Side-chain substitutions in an antibody Fv against a Bacillota carrier domain

The starting design was an antibody Fv directed at a carrier domain-containing protein from Bacillota. All structures and outcomes here were predicted by computation, and none was measured.

Target sequence: MERKEIIEKLIEFASLAFKVDASTLSEDTNLNELGTASMQRVSMTASIENEFDVMIPVARFGQFETISKLADYIEEEA

Starting design: VH: EVQLVESGGGLVQPGGSLRLSCAASGFDIDDYQIHWVRQAPGKGLEWVAYILAPLNFRYYADSVKGRFTISADTSKNTAYLQMNSLRAEDTAVYYCARGELTEEPPYIDIFTIDYWGQGTLVTVSS VL: DIQMTQSPSSLSASVGDRVTITCRASQSIDEALAWYQQKPGKAPKLLIYSADKLHSGVPSRFSGSRSGTDFTLTISSLQPEDFATYYCQQSFQRPWTFGQGTKVEIK

This is the structural model for those sequences.
């Protein structure tokens, strides 16, 4: 899967998890600033694991910070 | 007072089905995760599944994936575990439990299971 | 999956003894470890969360600590009501896994 497609999927997942308009998001968006509810971050990890068949350390998810860093991780683990 | 009450356990033949219920009170299941954890007689604890009810997000242990379905009815503040294609190794006391997320330090998401029900026994035997 | 290995499997101790139970994770799990107490015929009860934090209402004789991937539950002065089986659990990544348990018997 190309990085562009990975980023598009991650924007979609963030829009759903944090209940924000996807058009306001980019790969540089800091996910920790979209919301502070841990349930939202954990739900996004579940979408990522299901879509990309990778393992996300749930406890460390907030440390990725941006969609770009998540895409880096996904490319390395896929 | 936080309380979880399981029901629906019983004796069933291999290949059969049961539906367990977990009635919650003292909190809204929309604000927490609901877990199922089982314990075979004389054995340790085994995590089975959880649900994030407002998102209808569900995750299963490999040992039950494809056979068990967790669900929730938020209007009844109740979670369910539908168990199909039961096997002898599914014999256990099934606990439902409340999961809480902590943010310590900020942006670190740690699950804990802070309250447990009393359990309901499922026996799978010919 | 992350494997959690507890030791010892069982122990006997006298009232007033200091009891130490260990749990080793098969990989780094940061502080994402909880300890539970289960008395015979009862559901488990949370004692310690985030490796070293005491859950509300838990007596201060219980404490937890971490050194790398080794986690320790300590009961500073064992009481008769502490007869139970103790489990650790990691919540670093799915599936959440438990240790096999440590049975504490009062002499």
């Amino acid at each position: 899967m190309e990085r562009k497609e990975i980023i598009e999927k991650l924007i979609e997942f963030a829009s759903l998890a944090f209940k924000v308009d996807a058009s306001t998001l980019s790969e540089d968006t800091n996910l920790n600033e979209l919301g502070t509810a841990s349930m939202q971050r954990v739900s996004m990890t579940a979408s990522i694991e299901n879509e990309f068949d990778v393992m996300i350390p749930v406890a460390r998810f907030g440390q990725f910070e941006t969609i770009s860093k998540l895409a880096d991780y996904i490319e390395e683990e896929a | 007072e936080v309380q979880l009450v399981e029901s629906g356990g019983g004796l069933v033949q291999p290949g059969g089905s049961l539906r367990l219920s977990c009635a919650a009170s003292g909190f809204d299941i929309d604000d927490y995760q609901i877990h199922w954890v089982r314990q075979a007689p004389g054995k340790g604890l085994e995590w089975v599944a959880y649900i994030l009810a407002p998102l209808n997000f569900r995750y299963y242990a490999d040992s039950v994936k494809g056979r068990f379905t967790i669900s929730a009815d938020t209007s009844k503040n109740t979670a369910y575990l539908q168990m199909n294609s039961l096997r002898a190794e599914d014999t256990a006391v099934y606990y439902c439990a409340r999961g809480e997320l902590t943010e310590e330090p900020p942006y670190i998401d740690i699950f804990t299971i802070d309250y447990w029900g009393q359990g309901t026994l499922v026996t799978v035997s010919s | 999956d992350i494997q959690m290995t507890q030791s010892p499997s069982s122990l006997s101790a006298s009232v007033g003894d200091r009891v130490t139970i260990t749990c080793r994770a098969s990989q780094s799990i940061d502080e994402a470890l909880a300890w539970y107490q289960q008395k015979p015929g009862k559901a488990p009860k949370l004692l310690i969360y985030s490796a070293d934090k005491l859950h509300s209402g838990v007596p201060s004789r219980f404490s937890g600590s971490r050194s790398g991937t080794d986690f320790t539950l300590t009961i500073s002065s064992l009481q008769p009501e502490d007869f139970a089986t103790y489990y650790c659990q990691q919540s670093f990544q799915r599936p959440w896994t438990f240790g096999q348990g440590t049975k504490v018997e009062i002499k």

Binder residues are labelled HC (heavy chain) or LC (light chain), and unlabelled residues belong to the target. Numbering is sequential along each chain rather than following an antibody scheme.

The Fv sat on a largely helical surface. HC CDR2 and CDR3 covered Met39, Val42, Ser43 and Ala46, while HC Glu103 and HC Asp109 engaged Ser38 and Arg41. The light chain lay along Met55 to Arg60, with salt bridges from LC Asp30 to Arg60 and from LC Arg94 to Glu49.

1. HC D30L replaced a CDR1 aspartate that only grazed Met39. Predicted binding was essentially unchanged. The leucine found no steady partner, suggesting that the position was too peripheral for added hydrophobicity to help.

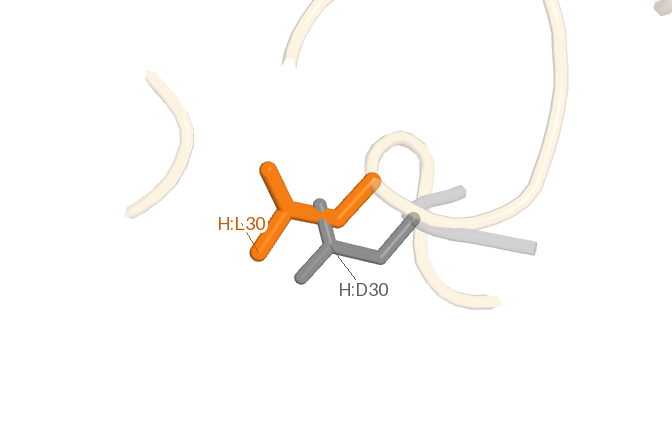
HC D30L, with no target residue near enough to draw; close-ups show old side chains in gray, new ones in orange and target residues in blue. In every panel, a dashed line is a polar contact in that particular model; the text counts only contacts that most of the models share.

2. LC S28D put an acid in place of a serine hydrogen-bonded to Arg60. The modelled interface held about level. No steady salt bridge formed, and the contacts from HC Ile108 to Gln63 and the HC Asp109 hydrogen bond to Ser38 lapsed. A nearby opposite charge evidently did not guarantee pairing.

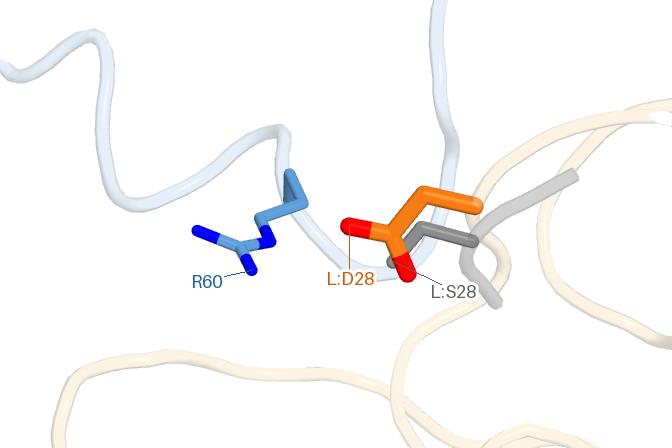
LC S28D beside target Arg60.

3. LC S28N offered Arg60 a neutral amide instead of the same serine hydroxyl. Again, predicted binding hardly moved. The asparagine merely brushed Arg60, and HC Leu55 left Ser43. Both mutants implied that the serine's hydrogen bond was dispensable.

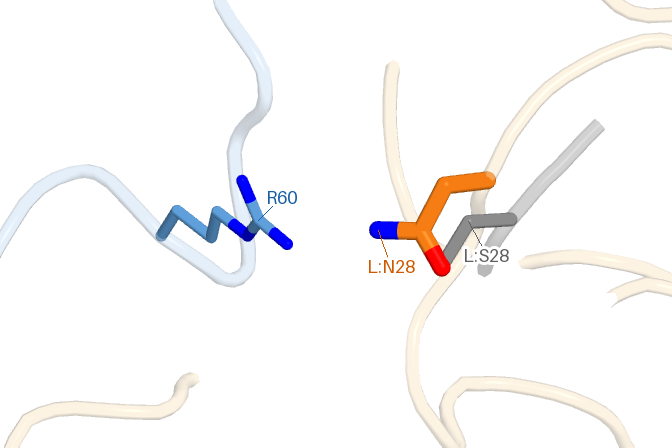
LC S28N beside target Arg60.

4. HC Y107K + HC I108W + LC S28F altered a tyrosine lying against Asn32 and Gly62, an isoleucine touching Gln63, and the serine at Arg60. The combination was computed to be highly unfavorable. The mutant could not be placed reliably on the target. A lysine near Arg41 or a crowding tryptophan might have been responsible, but the effects were inseparable.

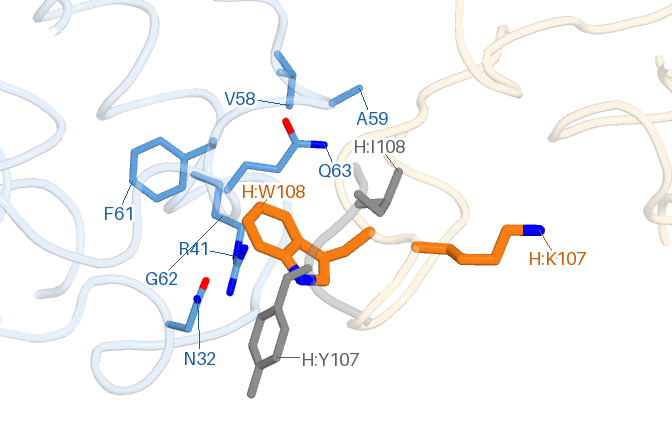
HC I108W and HC Y107K among target residues including Asn32, Arg41, Ala59, Gly62 and Gln63.

5. HC L101A shortened a CDR3 leucine that rested on Ser38, Met39 and Val42. Predicted binding stayed much the same. The alanine kept only a faint contact with Ser38, so the leucine's packing apparently contributed little in this design.

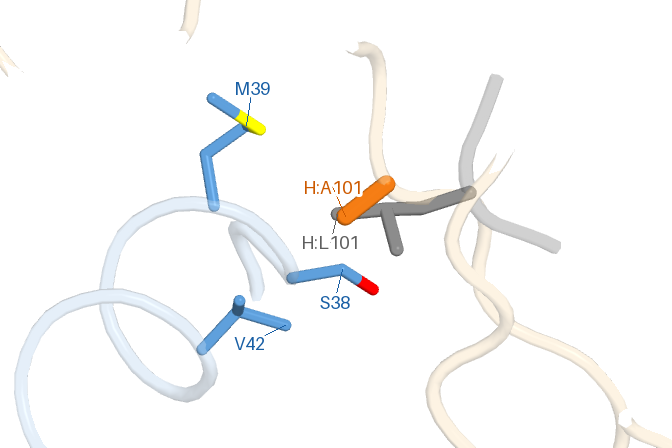
HC L101A with target Ser38, Met39 and Val42.

6. HC L101I + HC Y107F reshaped that leucine and removed the hydroxyl from the tyrosine at Asn32 and Gly62. The pair was computed to be roughly neutral. Both new side chains kept their predecessors' partners, as conservative substitutions often do. Gains elsewhere, including HC Tyr59 against Ala46, came with loss of the LC Ser28 hydrogen bond.

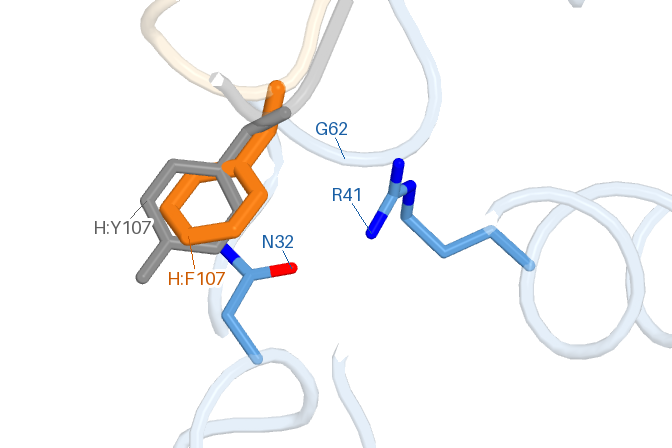
HC Y107F with target Asn32, Arg41 and Gly62.

7. HC L55G + LC F92G removed two side chains. The leucine had touched Ser43, while the phenylalanine had covered Pro57, Ala59 and Arg60 and made backbone hydrogen bonds with Val58 and Ala59. Predicted binding was weaker, and no dependable bound arrangement emerged. Glycine may have cost both nonpolar surface and loop rigidity at either site.

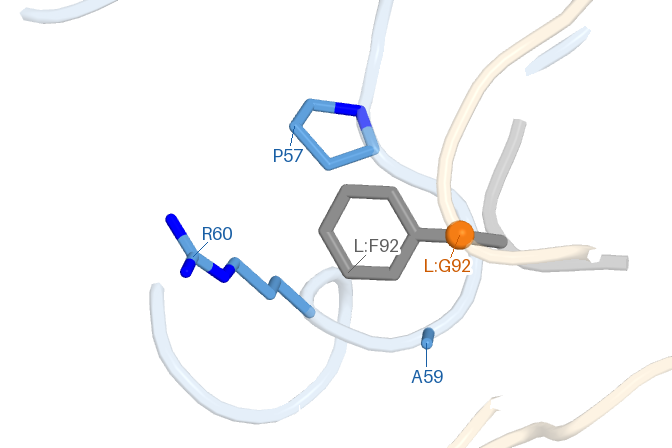
LC F92G with target Pro57, Ala59 and Arg60.

8. HC F111W enlarged the CDR3 aromatic ring that lay against Val42. The modelled interface improved greatly, and this mutant became the running best. The tryptophan still packed on Val42, and its broader indole plausibly filled the space there more fully. HC Phe57 gained Asn50 and HC Asp109 gained Val58, while contacts from HC Leu52 to Met39, HC Tyr107 to Gly62 and HC Ile108 to Gln63 disappeared.

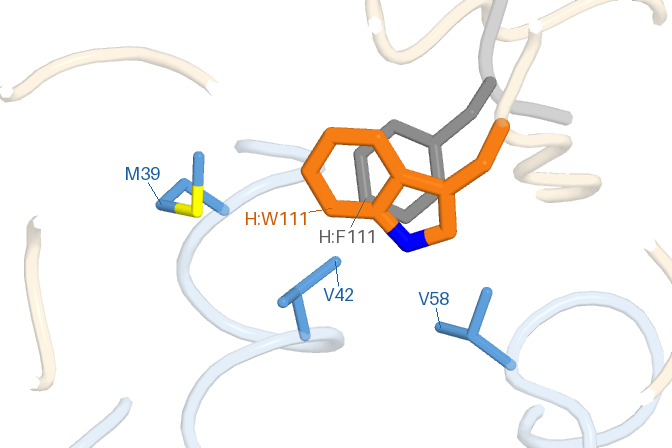
HC F111W with target Met39, Val42 and Val58.

9. HC L55M + HC D109E + LC D30G changed the leucine on Ser43, the acid paired with Arg60, and HC Asp109, which bonded to Ser38, Arg41 and the Ala59 backbone. Predicted binding was much weaker. The methionine kept Ser43, and the glutamate kept Ser38 and Arg41 but lost the backbone bond. The glycine left Arg60 unpaired, and HC Glu103 lost its bridge to Arg41. Disruption around either arginine could have accounted for the decline.

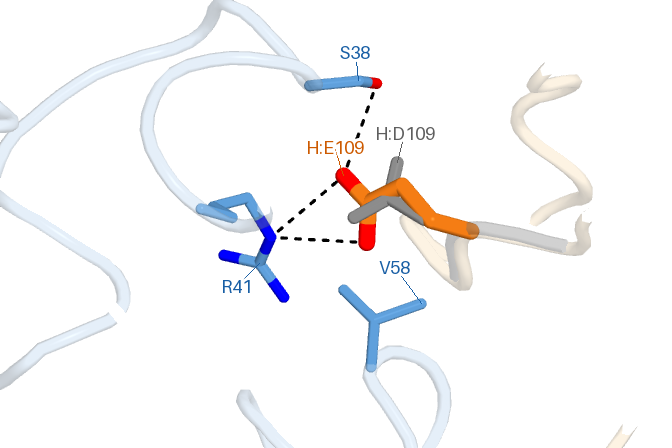
HC D109E with target Ser38, Arg41 and Val58.

10. HC D31N + HC I108V altered residues that only skimmed Met39 and Ala59, respectively. The modelled interface neither improved nor deteriorated appreciably. The asparagine remained marginal and the valine settled against Ala59, suggesting that both sites tolerated modest changes.

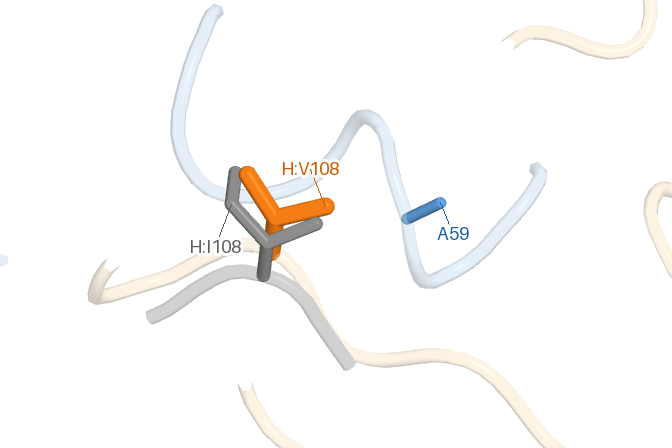
HC I108V beside target Ala59.

11. LC R94L replaced the CDR3 arginine that formed a salt bridge with Glu49. This single substitution was computed to be strongly unfavorable, and the mutant's position on the target became uncertain. Leucine cannot complement a carboxylate, so the charge pair had probably helped to anchor the light chain.

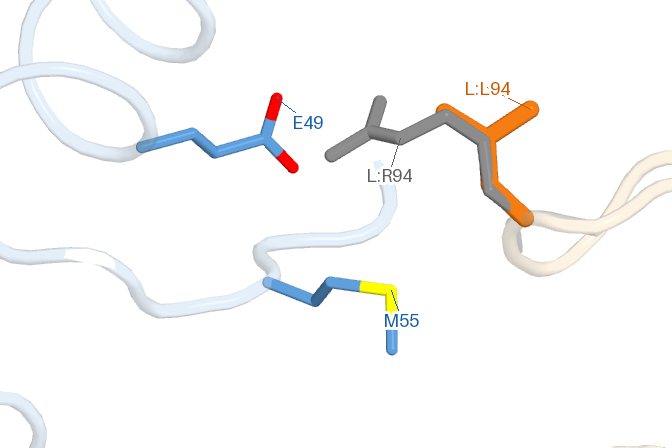
LC R94L, overlaid on the earlier design's pose, with target Glu49 and Met55.

12. HC P54V + HC F57L + HC Y107F changed a proline at the fringe of Met39, a phenylalanine spanning Ala46, Ser47 and Asn50, and the tyrosine then lying on Arg41. Predicted binding was stronger, making this the running best. HC Val54 stayed marginal, HC Leu57 kept only Ala46, and HC Phe107 met Asn32. HC Leu52 shifted from Val42 to Met39, HC Leu101 gained Met39, and HC Leu55 gained Val42. Better nonpolar packing along this helix was a plausible cause, though no single substitution could be credited.

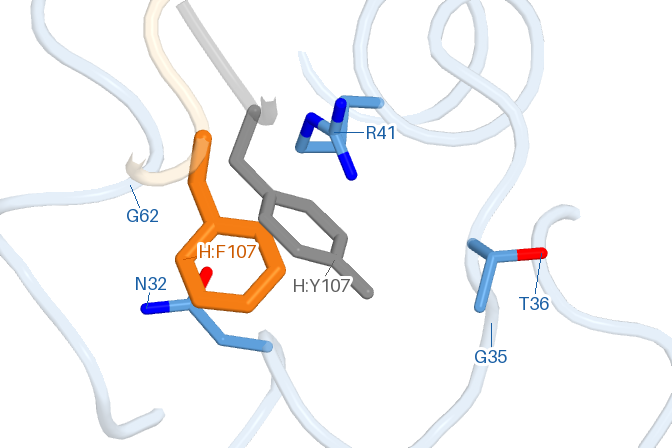
HC Y107F with target residues including Asn32, Arg41 and Gly62.

13. HC I108V + LC A32V trimmed the isoleucine now resting on Ala59 and enlarged an alanine with no steady target contact. The modelled interface improved, and both were carried into the running best. Each valine only grazed Ala59, while HC Val54 closed onto Met39. These small shifts did not clearly explain the gain. HC I108V had appeared in neutral mutant 10, hinting at a role for LC Val32, but the backgrounds differed.

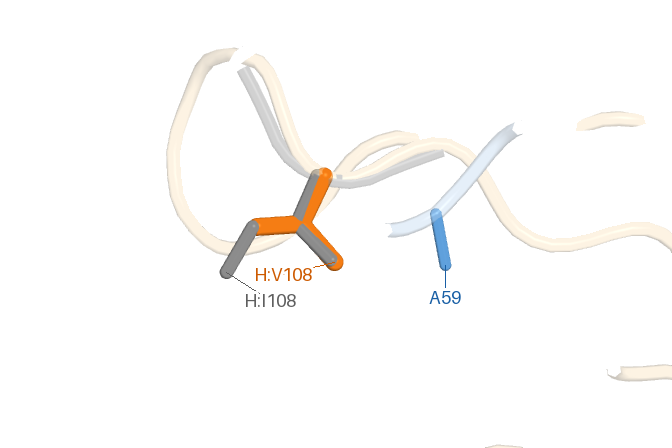
HC I108V near target Ala59.

14. HC F107S + HC D109W replaced the ring against Asn32 and Arg41 and the aspartate bonded to Ser38 and Arg41. The modelled interface deteriorated sharply. The serine made no lasting contact, and the tryptophan kept the Ala59 backbone bond and some packing but neither side-chain bond. HC Glu103 also lost its hydrogen bond to Ser38, and HC Leu101 left Met39 and Val42. Lost charge pairing, added bulk and the missing ring may all have contributed.

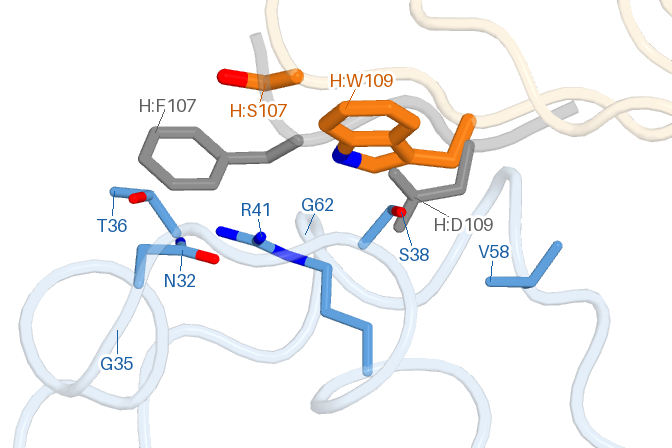
HC D109W and HC F107S with target residues including Asn32, Ser38, Arg41 and Val58.

15. HC L55F + HC Y59D + HC V108A changed the leucine over Met39, Val42 and Ser43, a tyrosine just reaching Glu49, and the valine skirting Ala59. Predicted binding was weaker. The phenylalanine and alanine kept the old contacts, the aspartate had none, and HC Val54 lost Met39. Repulsion from Glu49 or crowding by the new ring was possible.

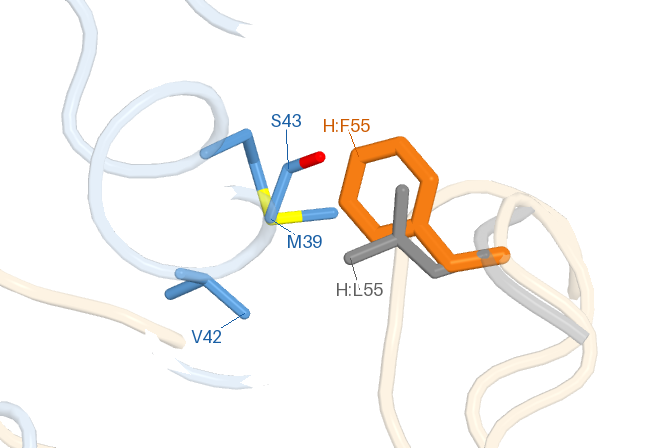
HC L55F with target Met39, Val42 and Ser43.

16. HC Y59F + HC E103D + LC F92Y altered the tyrosine near Glu49, the glutamate bonded to Ser38 and Arg41, and the ring on Pro57 and Arg60. Together they were computed to be very unfavorable. Both aromatics kept their contacts, and the shorter acid held Arg41 but lost Ser38. LC Ser28 and LC Asp30 released Arg60, and HC Val54 left Met39. Even conservative changes apparently could upset the polar network.

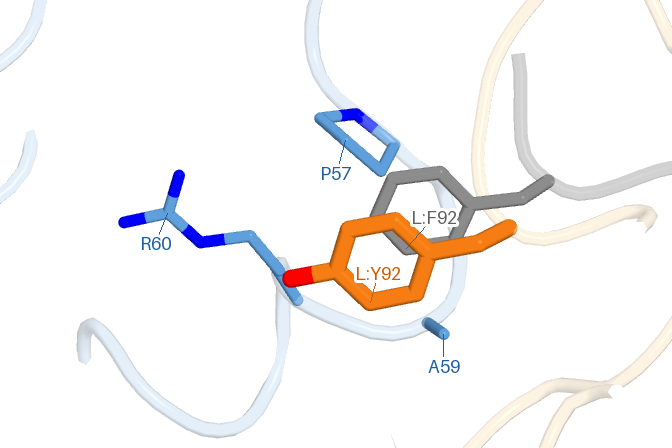
LC F92Y with target Pro57, Ala59 and Arg60.

Mutant 13 was the best overall, with a confidently modelled interface and far stronger predicted binding than the start. It carried HC P54V + HC F57L + HC Y107F + HC I108V + HC F111W + LC A32V.

Final design: VH: EVQLVESGGGLVQPGGSLRLSCAASGFDIDDYQIHWVRQAPGKGLEWVAYILAVLNLRYYADSVKGRFTISADTSKNTAYLQMNSLRAEDTAVYYCARGELTEEPPFVDIWTIDYWGQGTLVTVSS VL: DIQMTQSPSSLSASVGDRVTITCRASQSIDEVLAWYQQKPGKAPKLLIYSADKLHSGVPSRFSGSRSGTDFTLTISSLQPEDFATYYCQQSFQRPWTFGQGTKVEIK

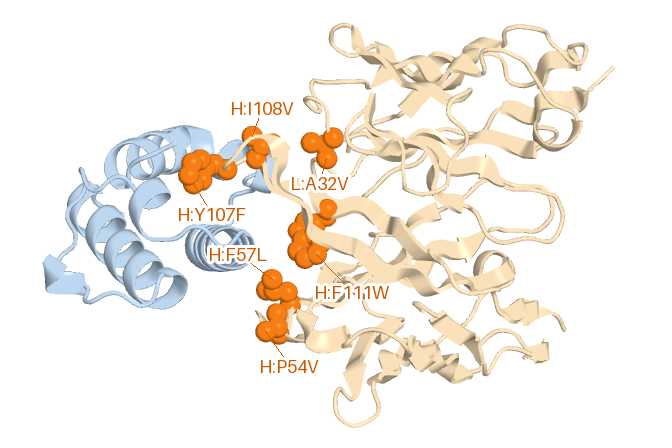
The final complex, with the target in pale blue, the binder in pale orange and side chains that differ from the start as orange spheres.

The predictions favored a nonpolar cover for Met39, Val42 and Ala46, bordered by charge pairs. The clearest single-substitution evidence supported tryptophan at HC 111 against Val42 and arginine at LC 94 opposite Glu49. Evidence from combined substitutions favored aliphatic residues at HC 54, 55 and 57, phenylalanines at HC 107 and LC 92, and valines at HC 108 and LC 32 near Ala59. It also favored keeping HC Glu103 and HC Asp109 at Ser38 and Arg41, and LC Asp30 at Arg60. HC 30, HC 101 and LC 28 tolerated several kinds of change without predicted gain. The models argued against removing the salt bridges and, less directly, against altering the length of the HC CDR3 acids, placing glycine at contact sites or adding an acid beside Glu49.